# Side-chain replacements in a minibinder for a DCN1-like protein

The target was a DCN1-like protein, from a family that helps attach NEDD8 to cullins. Its site combined a loop rich in aromatic residues with neighbouring helices, forming a largely hydrophobic surface with a few charged side chains.

Target sequence: MYIIMLVLAWKLEAESMGFFTKEEWLKGMTSLQCDCTEKLQNKFDFLRSQLNDISSFKNIYRYAFDFARDKDQRSLDIDTAKSMLALLLGRTWPLFSVFYQYLEQSKYRVMNKDQWYNVLEFSRTVHADLSNYDEDGAWPVLLDEFVEWQKVRQTS

Starting binder, 65 residues: SKSLLRKWGEGYLAAVAAGEDIISEKEFQSLMALMIKDEFGIDDDVDLESLSIDELVALADEYEN

Structure prediction before any mutation:
């Protein structure tokens, strides 16, 4: 779904998925030098370019958690997490399709913030063949379980 | 998932019901229309801005299926 919407919300510092306060909108549109929604379309290439900056991408990825979760919950529901991971990591992470399959059959119904943050770090640092995964590292149990599941699946 | 644009529309309506000081329905509809056009490569000439929030969500669901 709509990567540019997420980047826009991040740039405008929107607190909640689903709306912009007048204050957020005015402040954010001023910072983008836009005085109407039509001119915002001309900024889409600039907004997309933020995804190519390593620091901005990490910030957008982390923001996506709070942006997409229901206000009354501290975690993402798993279907939303899968959709957002596909949007953010699906083109760039070689293991993404395998990790998605794992989540589909897993016991997890939600993803908490610690798990969310560590999936990005896992995607950036752990090799596709899992050869450098540290079982004694500080990875969430979800990722330990994913790695074990994938190793068993490949040797069966 | 089907639900991110739908969640956006639901969030807007809930914010209206809660009395939040938010952007107008017209501005929100225009933003949704821009996002749908960008996502699905719809010609800028096509008028989506006359559609209601519910109609925009239904249109997006149709393109996603």
């Amino acid at each position: 779904m709509y990567i540019i919407m997420l980047v826009l919300a991040w740039k405008l510092e929107a607190e909640s998925m689903g709306f912009f306060t007048k204050e957020e909108w005015l402040k954010g549109m001023t910072s983008l030098q836009c005085d109407c929604t039509e001119k915002l379309q001309n900024k889409f290439d600039f907004l997309r370019s933020q995804l190519n900056d390593i620091s901005s991408f990490k910030n957008i990825y982390r923001y996506a958690f709070d942006f997409a979760r229901d206000k009354d919950q501290r975690s993402l529901d798993i279907d939303t997490a899968k959709s957002m991971l596909a949007l953010l990591l699906g083109r760039t992470w070689p293991l993404f399709s395998v990790f998605y399959q794992y989540l589909e059959q897993s016991k997890y119904r939600v993803m908490n913030k610690d798990q969310w943050y560590n999936v990005l770090e896992f995607s950036r640092t752990v090799h596709a063949d899992l050869s450098n995964y540290d079982e004694d590292g500080a990875w969430p149990v979800l990722l330990d379980e994913f790695v074990e599941w994938q190793k068993v699946r490949q040797t069966s | 998932s089907k639900s991110l644009l739908r969640k956006w529309g639901e969030g807007y309506l809930a914010a209206v019901a809660a009395g939040e000081d938010i952007i107008s329905e017209k501005e929100f509809q225009s933003l949704m229309a821009l996002m749908i056009k960008d996502e699905f490569g719809i010609d800028d000439d096509v008028d989506l801005e006359s559609l209601s929030i519910d109609e925009l969500v239904a249109l997006a669901d149709e393109y996603e299926n």

All structures and binding effects described here were predicted by computer, and none was measured. Each candidate was compared with the parent sequence, meaning the best design up to that point. Replacements always refer to the binder.

1. With K7V, in helix 1, the binder was predicted to bind much as before. Valine kept the lysine's contact with target M17 but lost its hydrogen bond to target T80, suggesting that this bond mattered little. The parent sequence was unchanged.

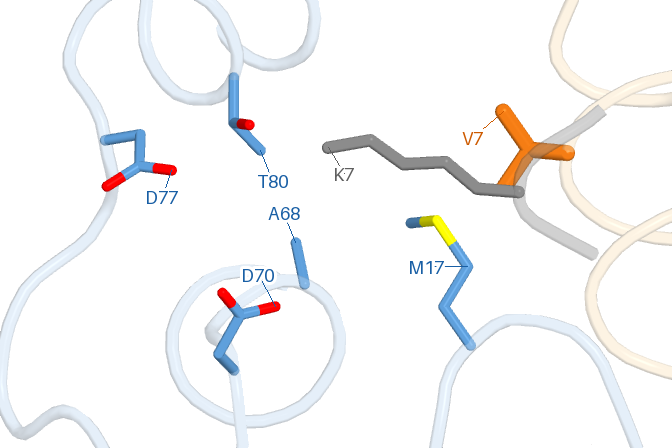
K7V near target M17 and T80, with the old side chain gray, the new one orange and target residues blue. Throughout, dashed lines are the polar contacts of just the one model drawn; the description keeps to bonds found in a majority of the models.

2. Following E20K, in the loop after helix 1, predicted binding improved. Glutamate had made no steady target contact, whereas lysine lay against target F19, perhaps because its long carbon chain and positive charge suited the aromatic ring. This became the parent sequence.

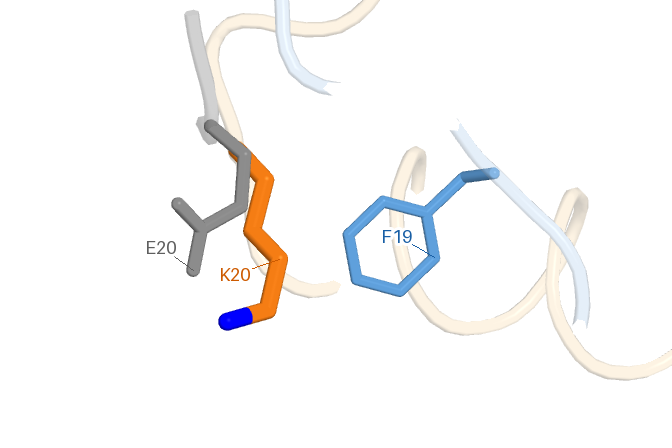
E20K beside target F19.

3. The computed change in binding for W8F, in helix 1, was a decrease. The smaller ring still met target M5, M17, G18 and F20 but no longer reached M1 or F67, so it probably filled the site less well in this sequence. Tryptophan stayed.

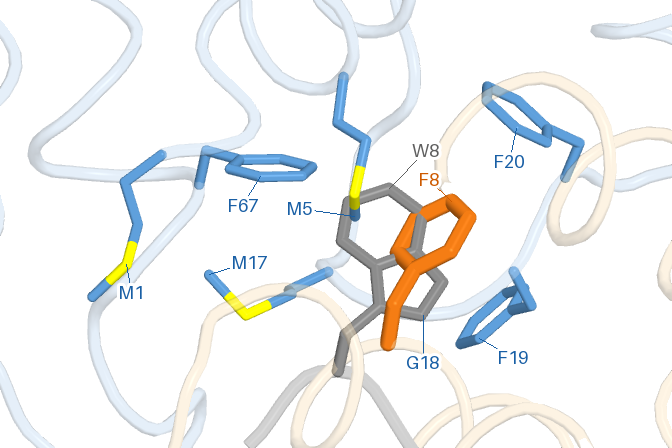
W8F among target M1, M5, M17, F20 and F67.

4. In this binder, Y12Q, also in helix 1, reduced predicted binding and was dropped. The backbone hydrogen bond to target G18 survived, and other binder residues even gained contacts, so the contacts did not explain the decline.

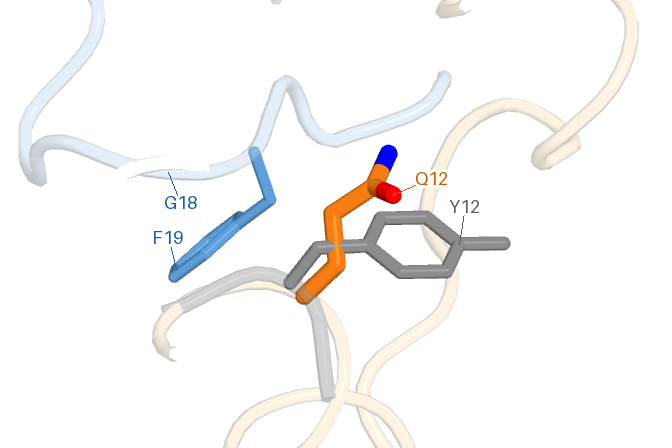
Y12Q next to target G18 and F19.

5. Carrying S30D in helix 2, the candidate was expected to track the parent sequence closely. Serine and aspartate both rested against target T37, and the added charge found no partner on the target. Serine was retained.

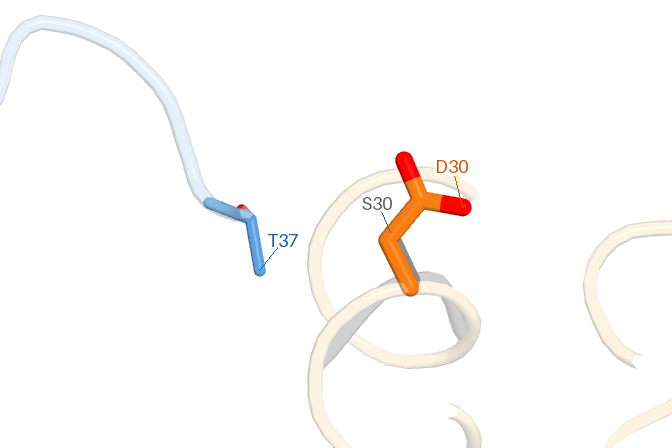
S30D beside target T37.

6. Had Y12W been adopted, the target would have been held about equally tightly, according to the prediction. Tryptophan exchanged the backbone hydrogen bond to target G18 for packing against target F19, possibly an even trade. The parent sequence stood.

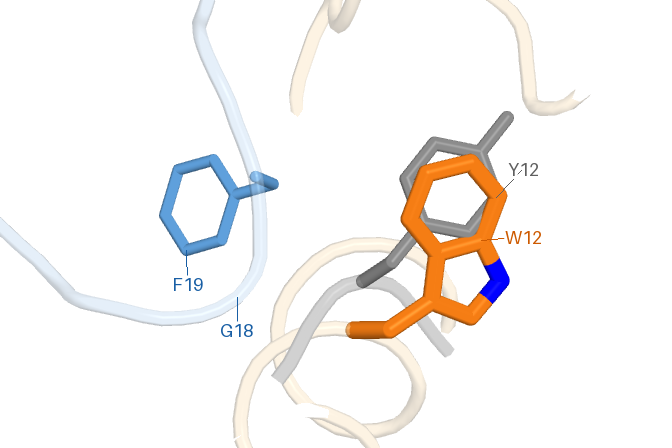
Y12W with target G18 and F19.

7. With K7R, modelled affinity stayed about the same, and the candidate was set aside. Lysine had leaned on target M17 and T80, while arginine only hydrogen-bonded to T80. As with valine, the position appeared tolerant.

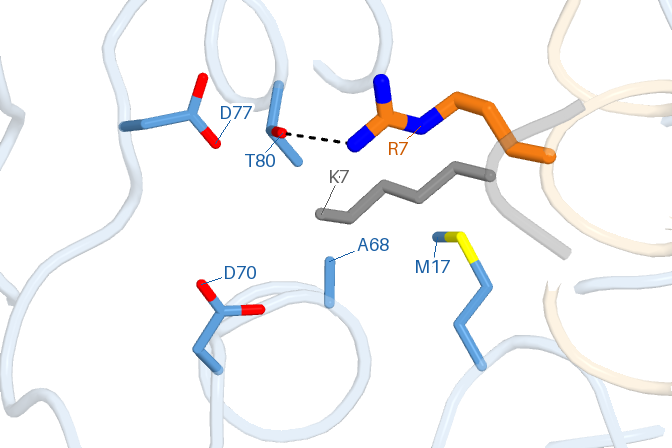
K7R near target M17, D77 and T80.

8. Following I23V/F28Y, in the loop and helix 2 respectively, predicted binding fell, and neither replacement was kept. Valine preserved the backbone hydrogen bond to target F20 and the packing with F20 and W25. Tyrosine extended position 28's contacts from target G18 to M5, F19 and F20, while binder W8 lost touch with F20. Either crowding by tyrosine or the smaller valine could have been responsible.

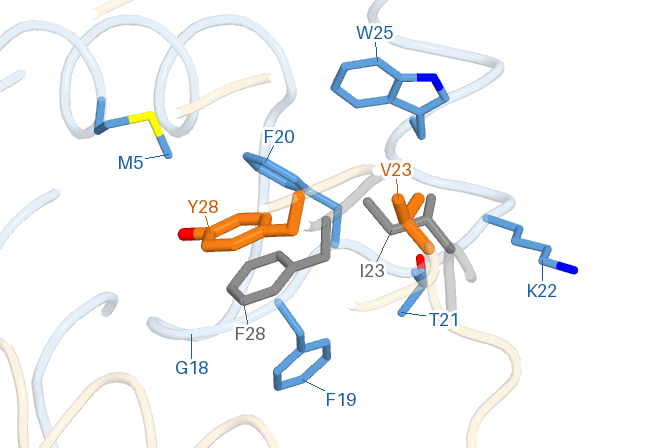
I23V/F28Y among target M5, G18, F19, F20 and W25.

9. For K7V/Y12H, the computed change in binding was an increase, making this the parent sequence. Valine kept target M17 and gave up T80, while histidine preserved the backbone bond to target G18. Binder W8 gained target F19, and binder L4 traded target S83 and M84 for Y2. The earlier neutral K7V hinted at a role for histidine, but Y12H was never tried alone, so the credit belonged to the pair.

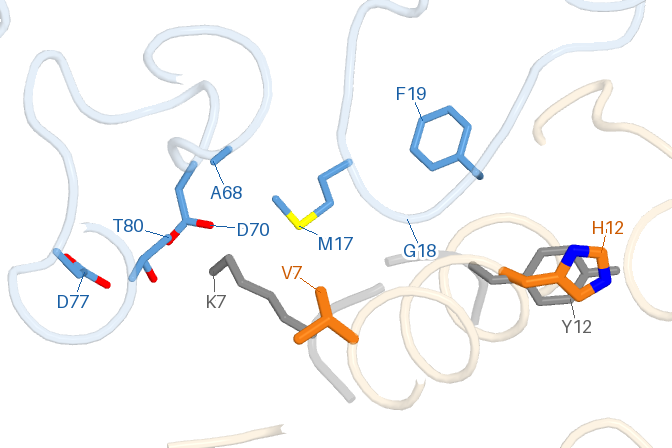
K7V/Y12H near target M17, G18, F19 and T80.

10. In this new background, W8F boosted predicted binding and was carried forward. Phenylalanine now matched all of tryptophan's contacts, with target M5, M17, G18, F19, F20 and F67. Binder S3 picked up target Y2, and binder L4 moved from Y2 to target L6. Since the same replacement had lost in candidate 3, K7V/Y12H may have seated helix 1 in a way that suited the smaller ring.

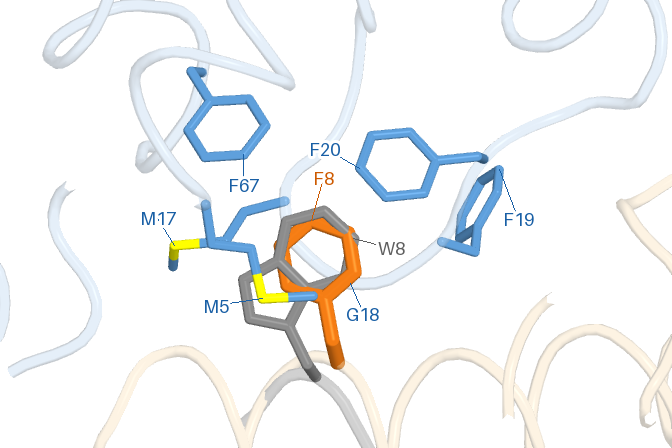
W8F among target M5, M17, F19, F20 and F67.

11. With E64D included in helix 3, the candidate was expected to perform about like the parent sequence, which was retained. Both acids only grazed target Y2, so shortening the side chain probably had little to disturb.

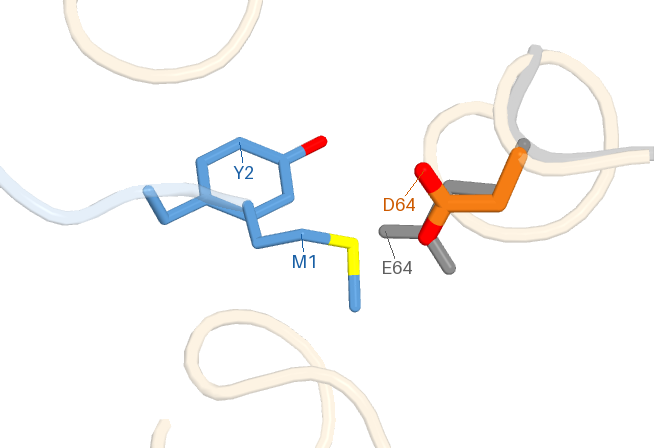
E64D near target M1 and Y2.

12. Were D21V adopted in the loop, the predicted hold on the target would be about equally tight. Valine kept the backbone hydrogen bond to target K22 but lost the packing and salt bridge with it. Binder E27 formed its own salt bridge to K22, which may have compensated. Aspartate stayed.

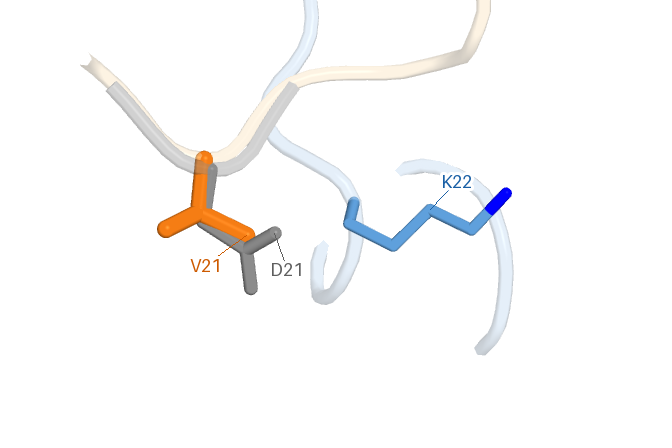
D21V beside target K22.

13. With E39I, in helix 2, the binder was predicted to bind less strongly, so glutamate remained. It had packed against target Y2 and hydrogen-bonded to that residue's backbone. Isoleucine touched target M1, Y2 and I4, but the broader hydrophobic contact apparently did not repay the lost bond.

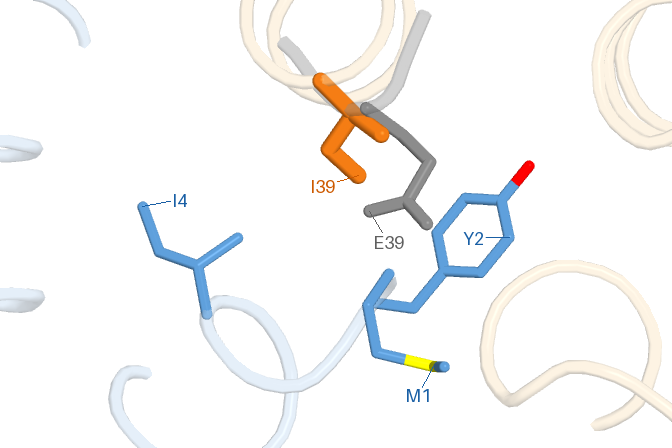
E39I with target M1, Y2 and I4.

14. Following I36Q, in helix 2, modelled binding was far worse, and the candidate was discarded. Both side chains merely brushed target Y2, leaving the drop unexplained by interface contacts. A polar residue here may have disturbed the binder's own packing.

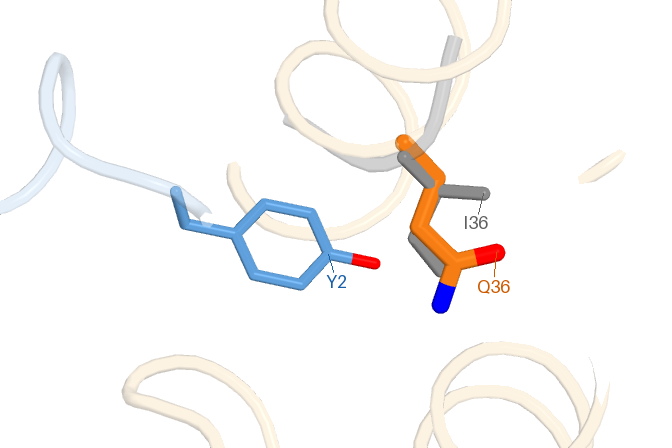
I36Q near target Y2.

15. The computed effect of G11A/E27Q, in helices 1 and 2, was a large decrease in binding, and both were rejected. Glycine had only skimmed target G18 and F19, whereas alanine pressed on G18. Position 27 stayed marginal to target W25 and T37. Binder F8 lost target M17 and F19, and binder M35 lost target Y2. The added methyl may have pushed helix 1 off the target loop, though its effect was not separated from the lost charge.

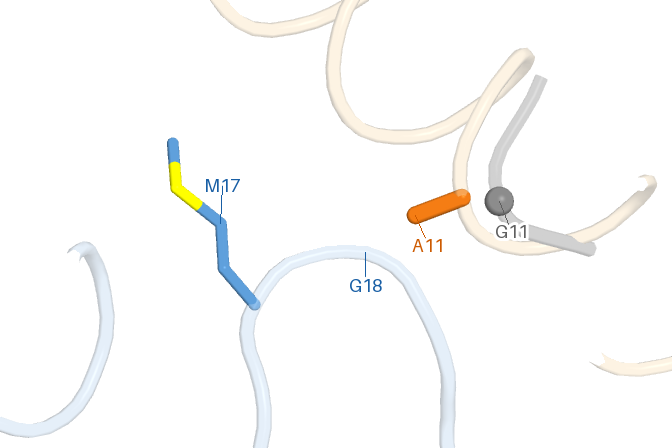
G11A beside target M17 and G18.

16. In this binder, L5N, in helix 1, sharply reduced predicted binding and was not kept. Leucine had packed against target Y2, which asparagine hardly reached. Binder S3, L4 and F8 also lost target Y2, L6 and F19 respectively, with L4 turning to target S83 and M84. Leucine thus seemed to anchor this end of the helix.

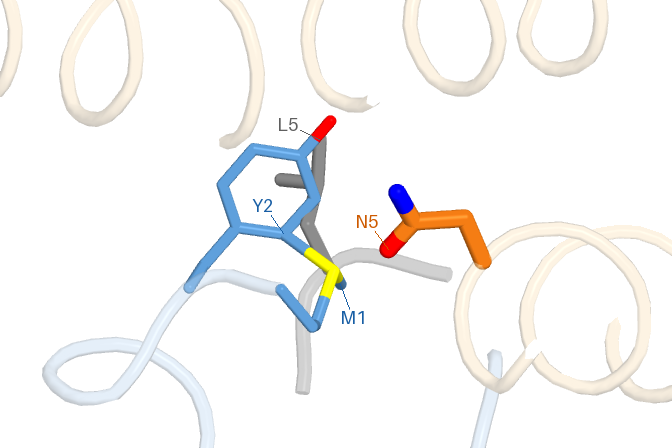
L5N near target M1 and Y2, with the old binder overlaid on the new pose.

17. As long as it carried D38L, in helix 2, the binder was expected to underperform the parent sequence. Leucine kept the contact with target F44 and added target I4, but gave up the salt bridge to target R48, which was probably worth more. Aspartate was retained.

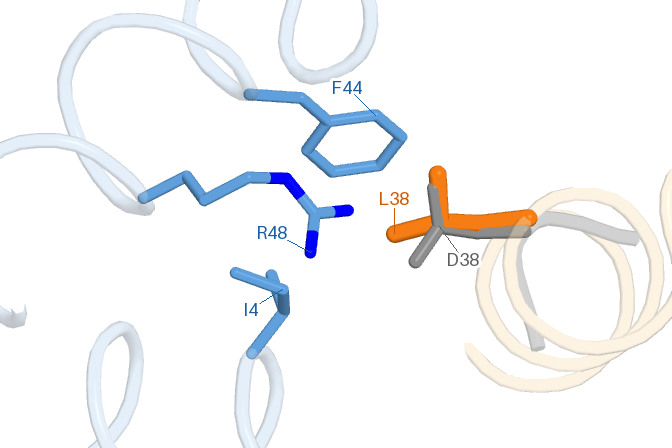
D38L among target I4, F44 and R48.

18. Had S3Y been adopted, just before helix 1, the predicted grip on the target would have been weaker. Serine had sat against target Y2, while tyrosine instead reached target M17, S83 and M84, and binder K2 and L4 met Y2. The bulky ring may have rearranged the binder's N-terminus unfavorably.

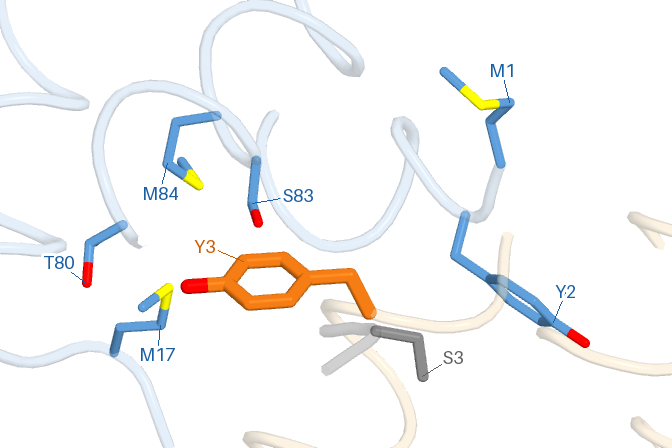
S3Y with target Y2, M17, S83 and M84.

The best design overall was candidate 10, which carried K7V/W8F/Y12H/E20K and was predicted to bind far better than the start, with a confidently modelled interface.

Final sequence: SKSLLRVFGEGHLAAVAAGKDIISEKEFQSLMALMIKDEFGIDDDVDLESLSIDELVALADEYEN

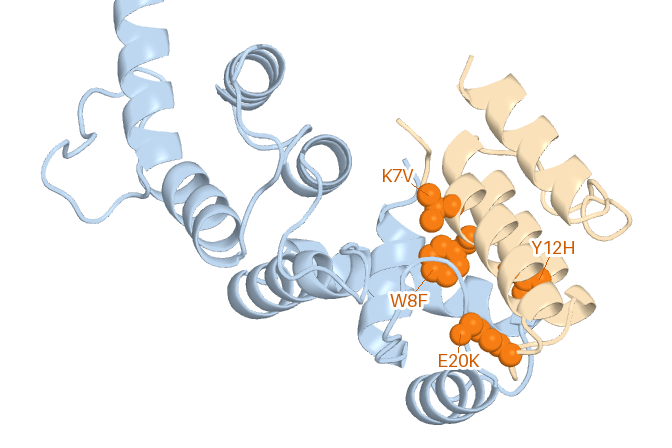
The final complex, with the target pale blue, the binder pale orange and the side chains of K7V/W8F/Y12H/E20K as orange spheres.

The predictions favored a binder that closely followed the target loop from M17 to K22. Binder F8 supplied an aromatic ring between that loop and target M5 and F67, although phenylalanine beat tryptophan only alongside V7 and H12. Binder A15, K20 and I22 gathered around target F19, while binder H12, D21 and I23 made backbone hydrogen bonds to the loop.

Around the target's helices, the favored design used leucine at binder position 5 against target Y2, along with hydrophobic binder residues L31, L34 and M35, which were never varied. Acids were preferred at binder positions 38 and 39, pairing with target R48 and the backbone of target Y2. Binder positions 7, 21, 30 and 64 tolerated the replacements tried.

The predictions argued against making those two acids hydrophobic, putting polar amides at binder positions 5, 12 or 36, placing a bulky ring at position 3, and using the pairs I23V/F28Y or G11A/E27Q. Extra contacts alone were a poor guide, since several candidates gained them and still ranked lower.